The starting design is an 81-residue minibinder with a helix and several strands, and the prediction finds no reliable way to seat it on its target, a peptidyl-prolyl cis-trans isomerase from Chloroflexota. All structures and binding effects here are computed, and none was measured in an experiment.

Target sequence: MVIDPAKKYVATFHTDVGDFQVELFAAQAPQTVNNFVFLAREGFYNNTTFHRVIRDFMAQGGDPTGTGTGGPGYKFADERGALSLKHDRAGILSMANAGANTNGSQFFITFGPTPHLNGKHGVFGVVTSGMDVVQSIRERDPGRAREPGTGISSIEITEQ

Starting binder: MTAIFDGVEVRVKVERVSDNDGRYLELKLHFDLRSLETGEVEDVDMVIPVDADSEPDSIAREIEIIAAELAEQFAAKLRRQ

Predicted complex (target, then binder):
Amino acid sequence: MVIDPAKKYVATFHTDVGDFQVELFAAQAPQTVNNFVFLAREGFYNNTTFHRVIRDFMAQGGDPTGTGTGGPGYKFADERGALSLKHDRAGILSMANAGANTNGSQFFITFGPTPHLNGKHGVFGVVTSGMDVVQSIRERDPGRAREPGTGISSIEITEQ
Amino acid sequence: MTAIFDGVEVRVKVERVSDNDGRYLELKLHFDLRSLETGEVEDVDMVIPVDADSEPDSIAREIEIIAAELAEQFAAKLRRQ
């Protein structure tokens, strides 16, 4: 484990459309936050994109291939604390998956409440600054797009 | 759907996982891959969240792109053997 769950962790996303900050729920979702922080510090998310972005729903990223098929080469179990948190507003950071206990590297950020995802996707953070930047991430339908999505240059982790 | 990419036959089963209260749902995708050269097989599961109002043609194209990428990965894996 590379985090201390008793500490506050903030992720700063450096993107093509600006910066935004996400508070990570290290106390409630320590395993999920640990995976995210580990990957971010290793540069795994550097030069990735928001490859799937649905207007008024969510922006999905964290796949180095940009295709929706990528991950870190491992999967980890759903964390009870993460699953108990709700997709109840815009700016929720949550894990994408392929069903139960298939967490990898992909995540999404909500543009509004998505309660149908509650209990199915582990919530592990919330946007605390720069929601206007998140809202400016351009829509990208992978079935129609011919260009890469909005770029993520890096994700910087600050411990507090 | 059934399609062939890079000598790999891909069959896709799609299950809609609806909720009772929302316009949003998830699609569970099950990909069966079979090498036409070797007969080797692989199964891949995936879940994608969708807007209930999403265009069927766009979703179908997205699934085709995923299938082609999985087939390429599988073919490359077999070439290393």

## Trial 1: D19T

What happens when D19T puts threonine in a binder loop? The design ranks about the same as the start, which remains the running best. The change removes a negative charge, but neither version settles convincingly on the target.

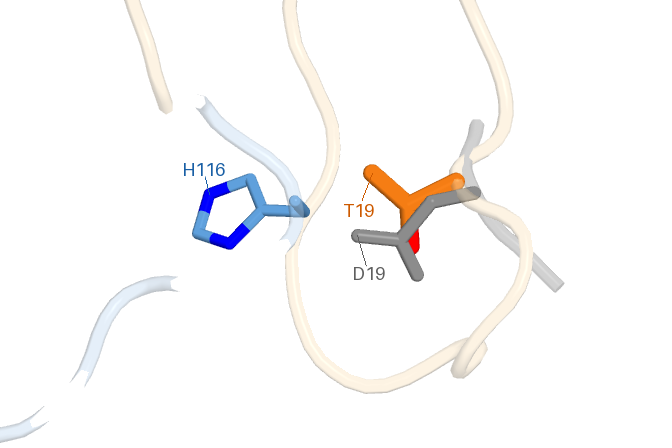
D19T with target His116, showing the old side chain in gray, the new one in orange and the target in blue. Only one of the repeated predictions is pictured each time, with dashes for its possible hydrogen bonds; the description keeps to bonds found in a majority of the models.

## Trial 2: V50E

How does V50E fare in the binder's fourth strand? It ranks worse and is dropped. Valine generally suits strands better than glutamate does, though without a dependable pose no contact explains the result.

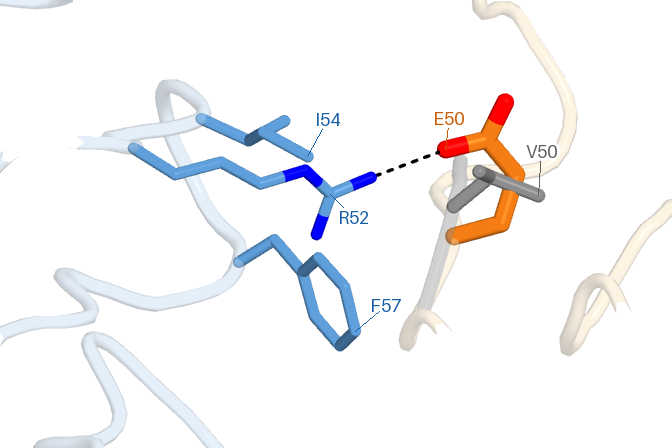
V50E with target Arg52, Ile54 and Phe57.

## Trial 3: E62R

What does reversing a charge on the binder's helix with E62R do? The variant comes out behind in the prediction. Its placement is as uncertain as the start's, leaving the cause open.

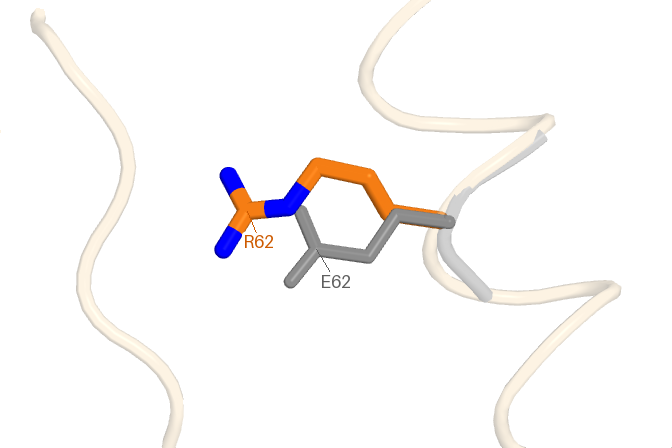
E62R, with the old binder laid onto the new pose and no target residue near enough to draw.

## Trial 4: I48H

Does I48H, in the fourth strand, alter the ranking? It is disfavored by the calculation. Trading a hydrophobic, strand-friendly residue for a more polar ring might unsettle the binder, but there is no trustworthy interface to inspect.

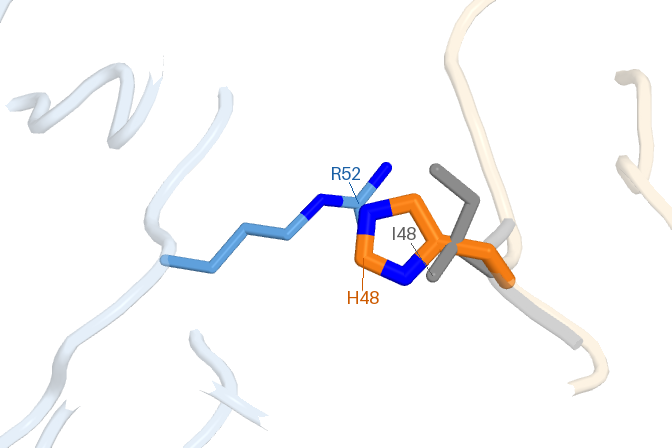
I48H with target Arg52.

## Trial 5: E62D

What if E62D shortens the helix side chain while keeping its charge? The design ranks worse, again with no clear docking. Since both arginine and aspartate trail glutamate here, charge alone seems an insufficient explanation.

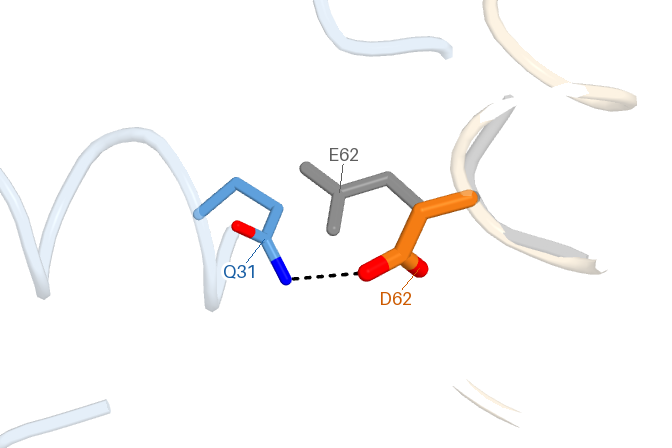
E62D with target Gln31, the old binder laid onto the new pose.

## Trial 6: E26S

How does the third strand take E26S? The change comes out behind the start. A long acidic side chain becomes a small neutral one, but the pose is too uncertain to say what is lost.

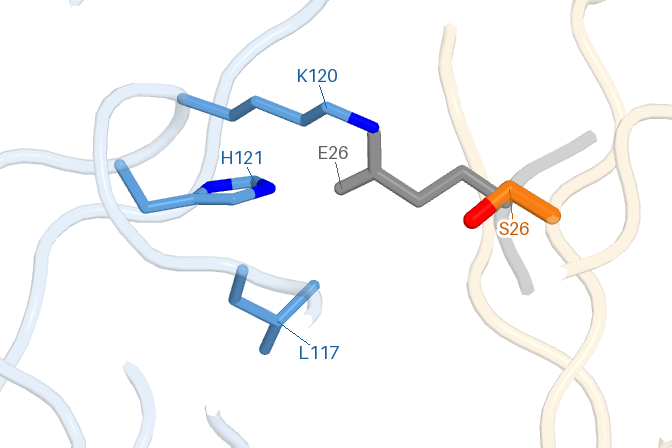
E26S with target Leu117, Lys120 and His121.

## Trial 7: S58E

What comes of adding an acid to the helix with S58E? The calculation disfavors it, so the start is still the running best. Neither version offers reliable contacts to explain why.

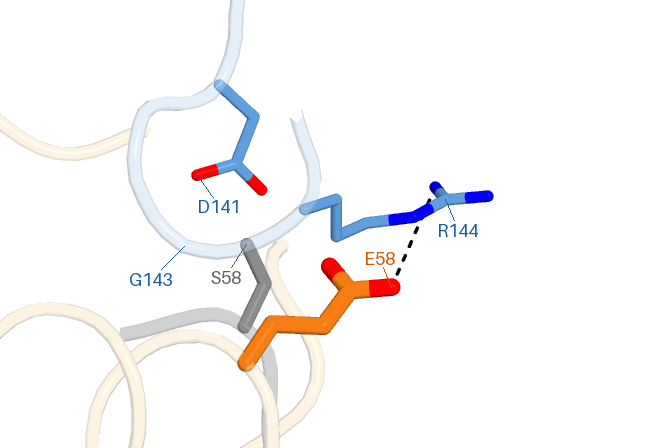
S58E with target Asp141, Gly143 and Arg144.

## Trial 8: P49L

What does P49L do in the fourth strand? It ranks better and becomes the running best. The binder now has a well-defined predicted pose, in which Leu49 makes a backbone hydrogen bond to target Arg52 and nestles against target Phe57, Met58, Phe108 and Leu117.

Those side chains form a hydrophobic patch, a natural partner for leucine. Proline also restricts the backbone and tends to disrupt strands, so the gain may reflect both better packing and a more suitable backbone shape.

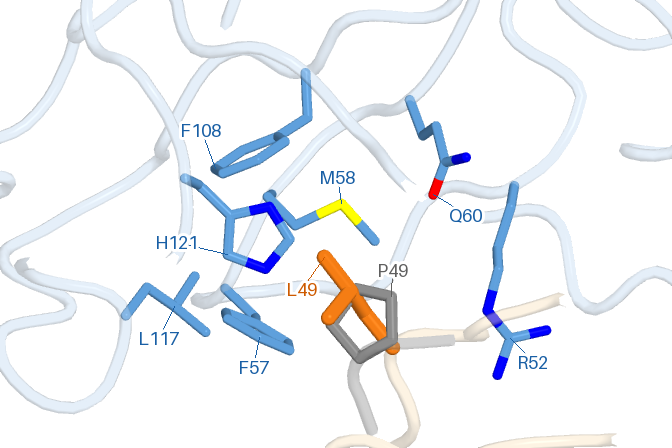
P49L with target residues including Arg52, Phe57, Met58, Phe108 and Leu117.

## Trial 9: Q73M

With Leu49 in place, how does Q73M on the helix fare? It ranks far worse. Binder Gln73 hydrogen-bonds to target Thr69 in the running best, whereas the methionine variant has no dependable pose. Methionine is similar in length but lacks the amide, which suggests that this polar contact helps position the helix.

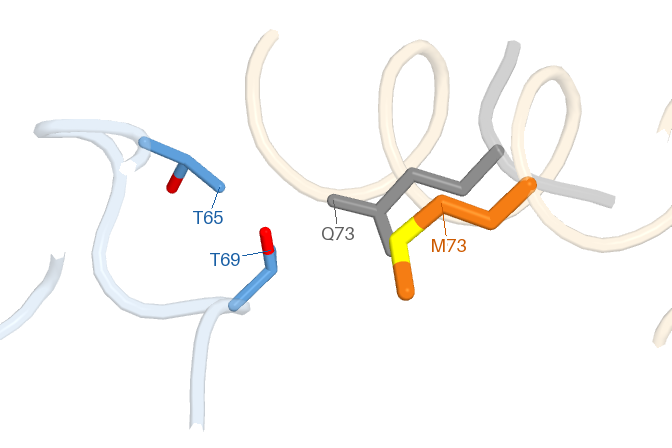
Q73M with target Thr65 and Thr69.

## Trial 10: D19T, V50E and A60R

What happens when D19T, V50E and A60R arrive together? The trio comes out far behind in the prediction. Beforehand, binder Asp19 only grazes target His116, Val50 brushes target Arg52, Ile54 and Phe57, and Ala60 has no consistent partner on the target. Afterward, the whole placement is uncertain. Such light contacts do not explain so large a drop, and no single change can be blamed.

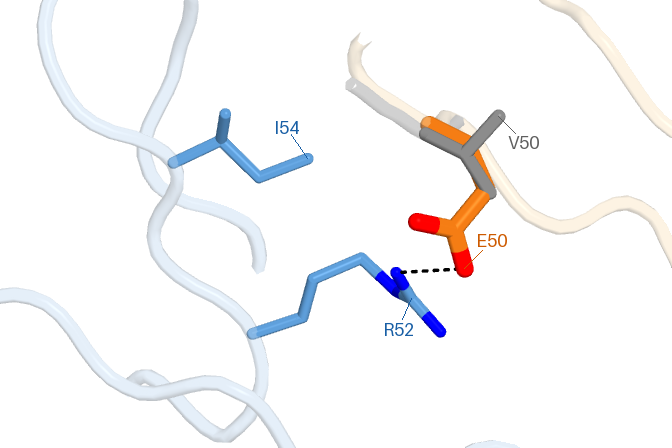
V50E with target Arg52 and Ile54.

## Trial 11: L49M, S58D and I65V

How do L49M, S58D and I65V work as a set? They are strongly disfavored by the calculation. In the running best, binder Leu49 occupies the hydrophobic patch, Ser58 hydrogen-bonds to target Asp141 and rests against target Arg144, and Ile65 skims target Pro142.

The variant can no longer be placed reliably. An aspartate might repel target Asp141, or methionine might fit the patch less well, but this trial cannot separate the effects.

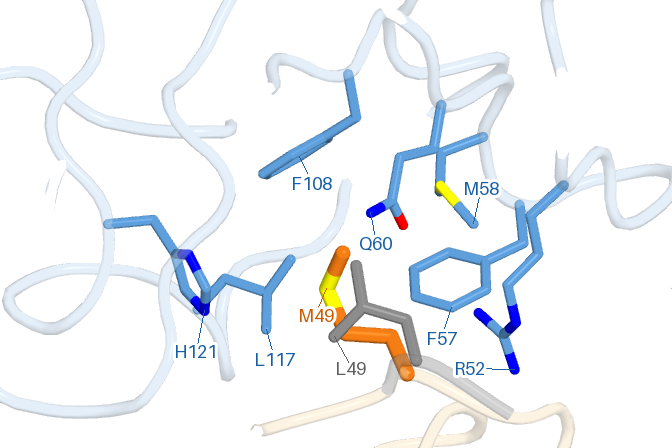
L49M with target residues including Arg52, Phe57, Met58, Phe108 and Leu117.

## Trial 12: R61S

What does shortening a helix side chain with R61S bring? The design ranks far worse, leaving P49L as the only change carried so far. Binder Arg61 lies against target Gly143, and with serine the pose becomes doubtful. Serine may be too short to reach that target loop, although the lost charge could matter too.

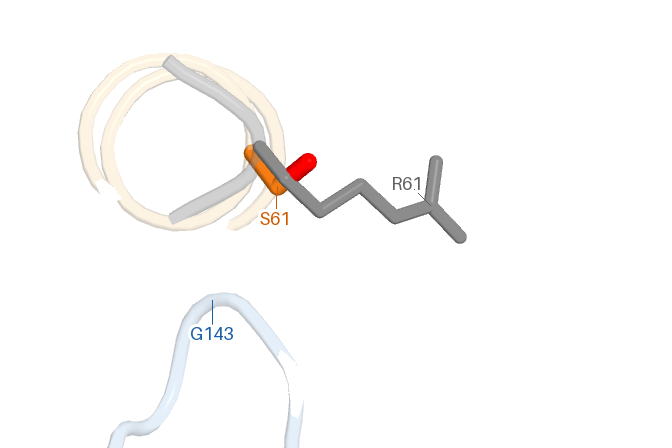
R61S with target Gly143.

## Trial 13: I66M

Does exchanging hydrophobic residues through I66M matter? It comes out far ahead in the prediction and joins Leu49 in the running best. Both old and new side chains sit against target Thr69, but their neighbors shift. Binder Ile65 gains contact with target Thr67, and binder Glu69 leaves target Thr69 and picks up target Thr65.

Methionine is flexible and, unlike isoleucine, unbranched near the backbone. It plausibly lets the helix settle more comfortably along this threonine-rich loop.

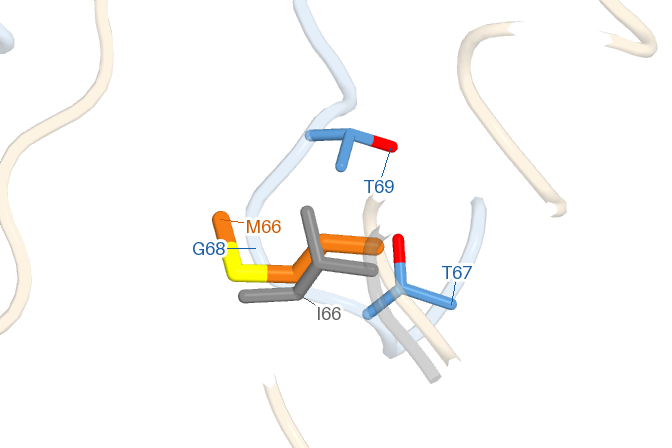
I66M with target Thr67, Gly68 and Thr69.

## Trial 14: D51R

What follows when D51R reverses a charge in the fourth strand? The prediction is about level, so the change is not kept. Binder Arg51 leans on target Ile54, which aspartate hardly reaches. Meanwhile, binder Tyr24 loses its contact with that isoleucine, and binder Glu55 loses a salt bridge to target Arg144. The gain and losses may cancel.

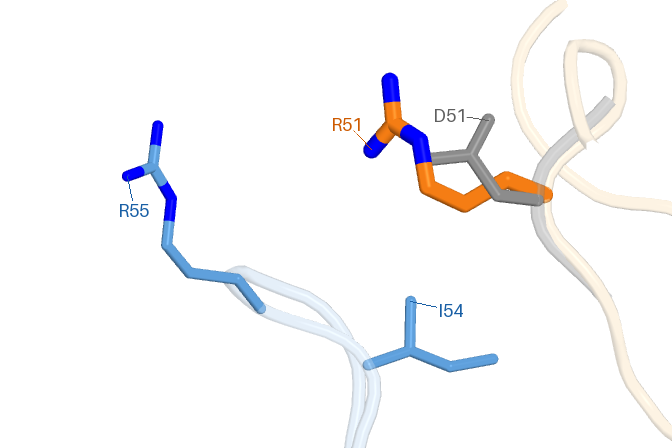
D51R with target Ile54 and Arg55.

## Trial 15: V50E, D51R and E69A

Where does the combination of V50E, D51R and E69A land? It ranks far better, and all three changes enter the running best. Binder Glu50 forms a salt bridge with target Arg52, which valine only brushes. Binder Arg51 lies against target Ile54 and Phe57, though near the like charge of target Arg55. Binder Ala69 keeps the contact with target Thr67 and gives up Thr65. Elsewhere, binder Asp19 replaces Asn20 against target His116, and binder Tyr24 leaves target Ile54.

The salt bridge is a tempting explanation, but no variant isolates it. V50E ranks worse alone on the start and belongs to the disfavored set in trial 10, so any benefit seems to depend on the surrounding sequence. D51R alone is about neutral, and E69A is never tried separately.

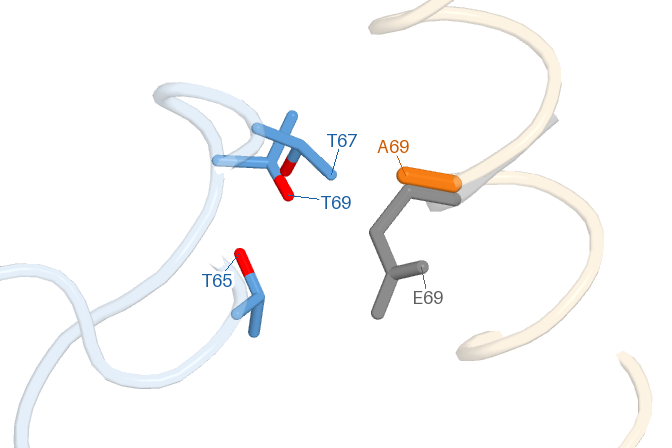
E69A with target Thr65, Thr67 and Thr69.

## Trial 16: L49F

How does an aromatic ring, introduced by L49F, compare with leucine? It comes out behind, and leucine stays. Binder Phe49 retains the backbone hydrogen bond to target Arg52 and the contacts with target Phe57 and Leu117. It also reaches target Met58, which leucine no longer does in the running best.

Around it, binder Ile48 gains contact with target Arg52, while binder Tyr24 leaves target His116 for Ile54 and a hydrogen bond to the Asp56 backbone. Binder Glu26 loses its salt bridge to target Lys120. The bulkier ring may shift the strands at a cost the added contacts cannot repay.

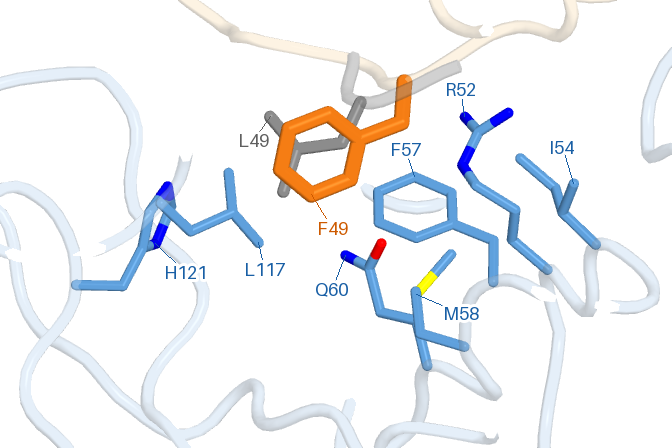
L49F with target residues including Arg52, Ile54, Phe57, Met58 and Leu117.

## The resulting design and what the target wants

The overall best design comes from trial 15 and carries P49L, V50E, D51R, I66M and E69A. It ranks far better than the start, and its interface is predicted with confidence.

Final binder: MTAIFDGVEVRVKVERVSDNDGRYLELKLHFDLRSLETGEVEDVDMVILERADSEPDSIAREIEIMAAALAEQFAAKLRRQ

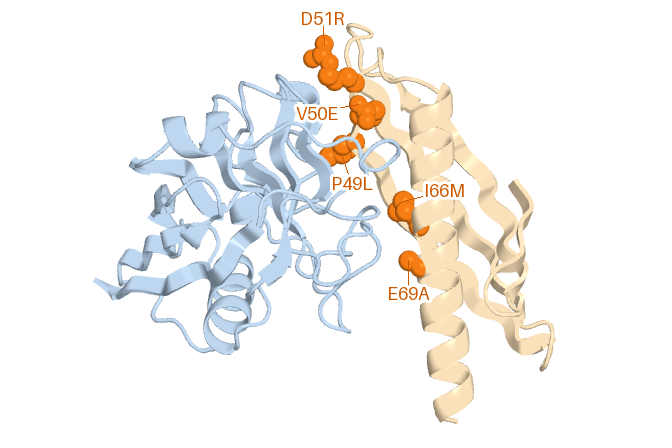
The final complex, with the target in pale blue, the binder in pale orange and side chains that differ from the start as orange spheres.

The predictions favor a binder that meets the target's hydrophobic patch with a strand and lays its helix along the nearby loops. At binder position 49, they prefer the medium-sized hydrophobic leucine to proline or phenylalanine. At position 66, they prefer flexible methionine to isoleucine. These gains are the best supported, because each is tested alone.

Around that core, the favored design pairs acids with the target's basic residues: binder Glu50 and Glu62 with Arg52, Asp53 with Arg55, and Glu26 with Lys120. Binder Glu50, Arg51 and Ala69 are supported only as a group. On the helix, the predictions favor hydrogen-bonding Gln73 and long Arg61, and the model places small, polar Ser58 beside target Asp141.

The changes to avoid, by these calculations, are an aromatic ring at binder position 49, serine at 61 and methionine at 73. An acid at 58 and replacements for Glu26, Ile48 or Glu62 also look unpromising, though that evidence comes from uncertain poses or combined changes.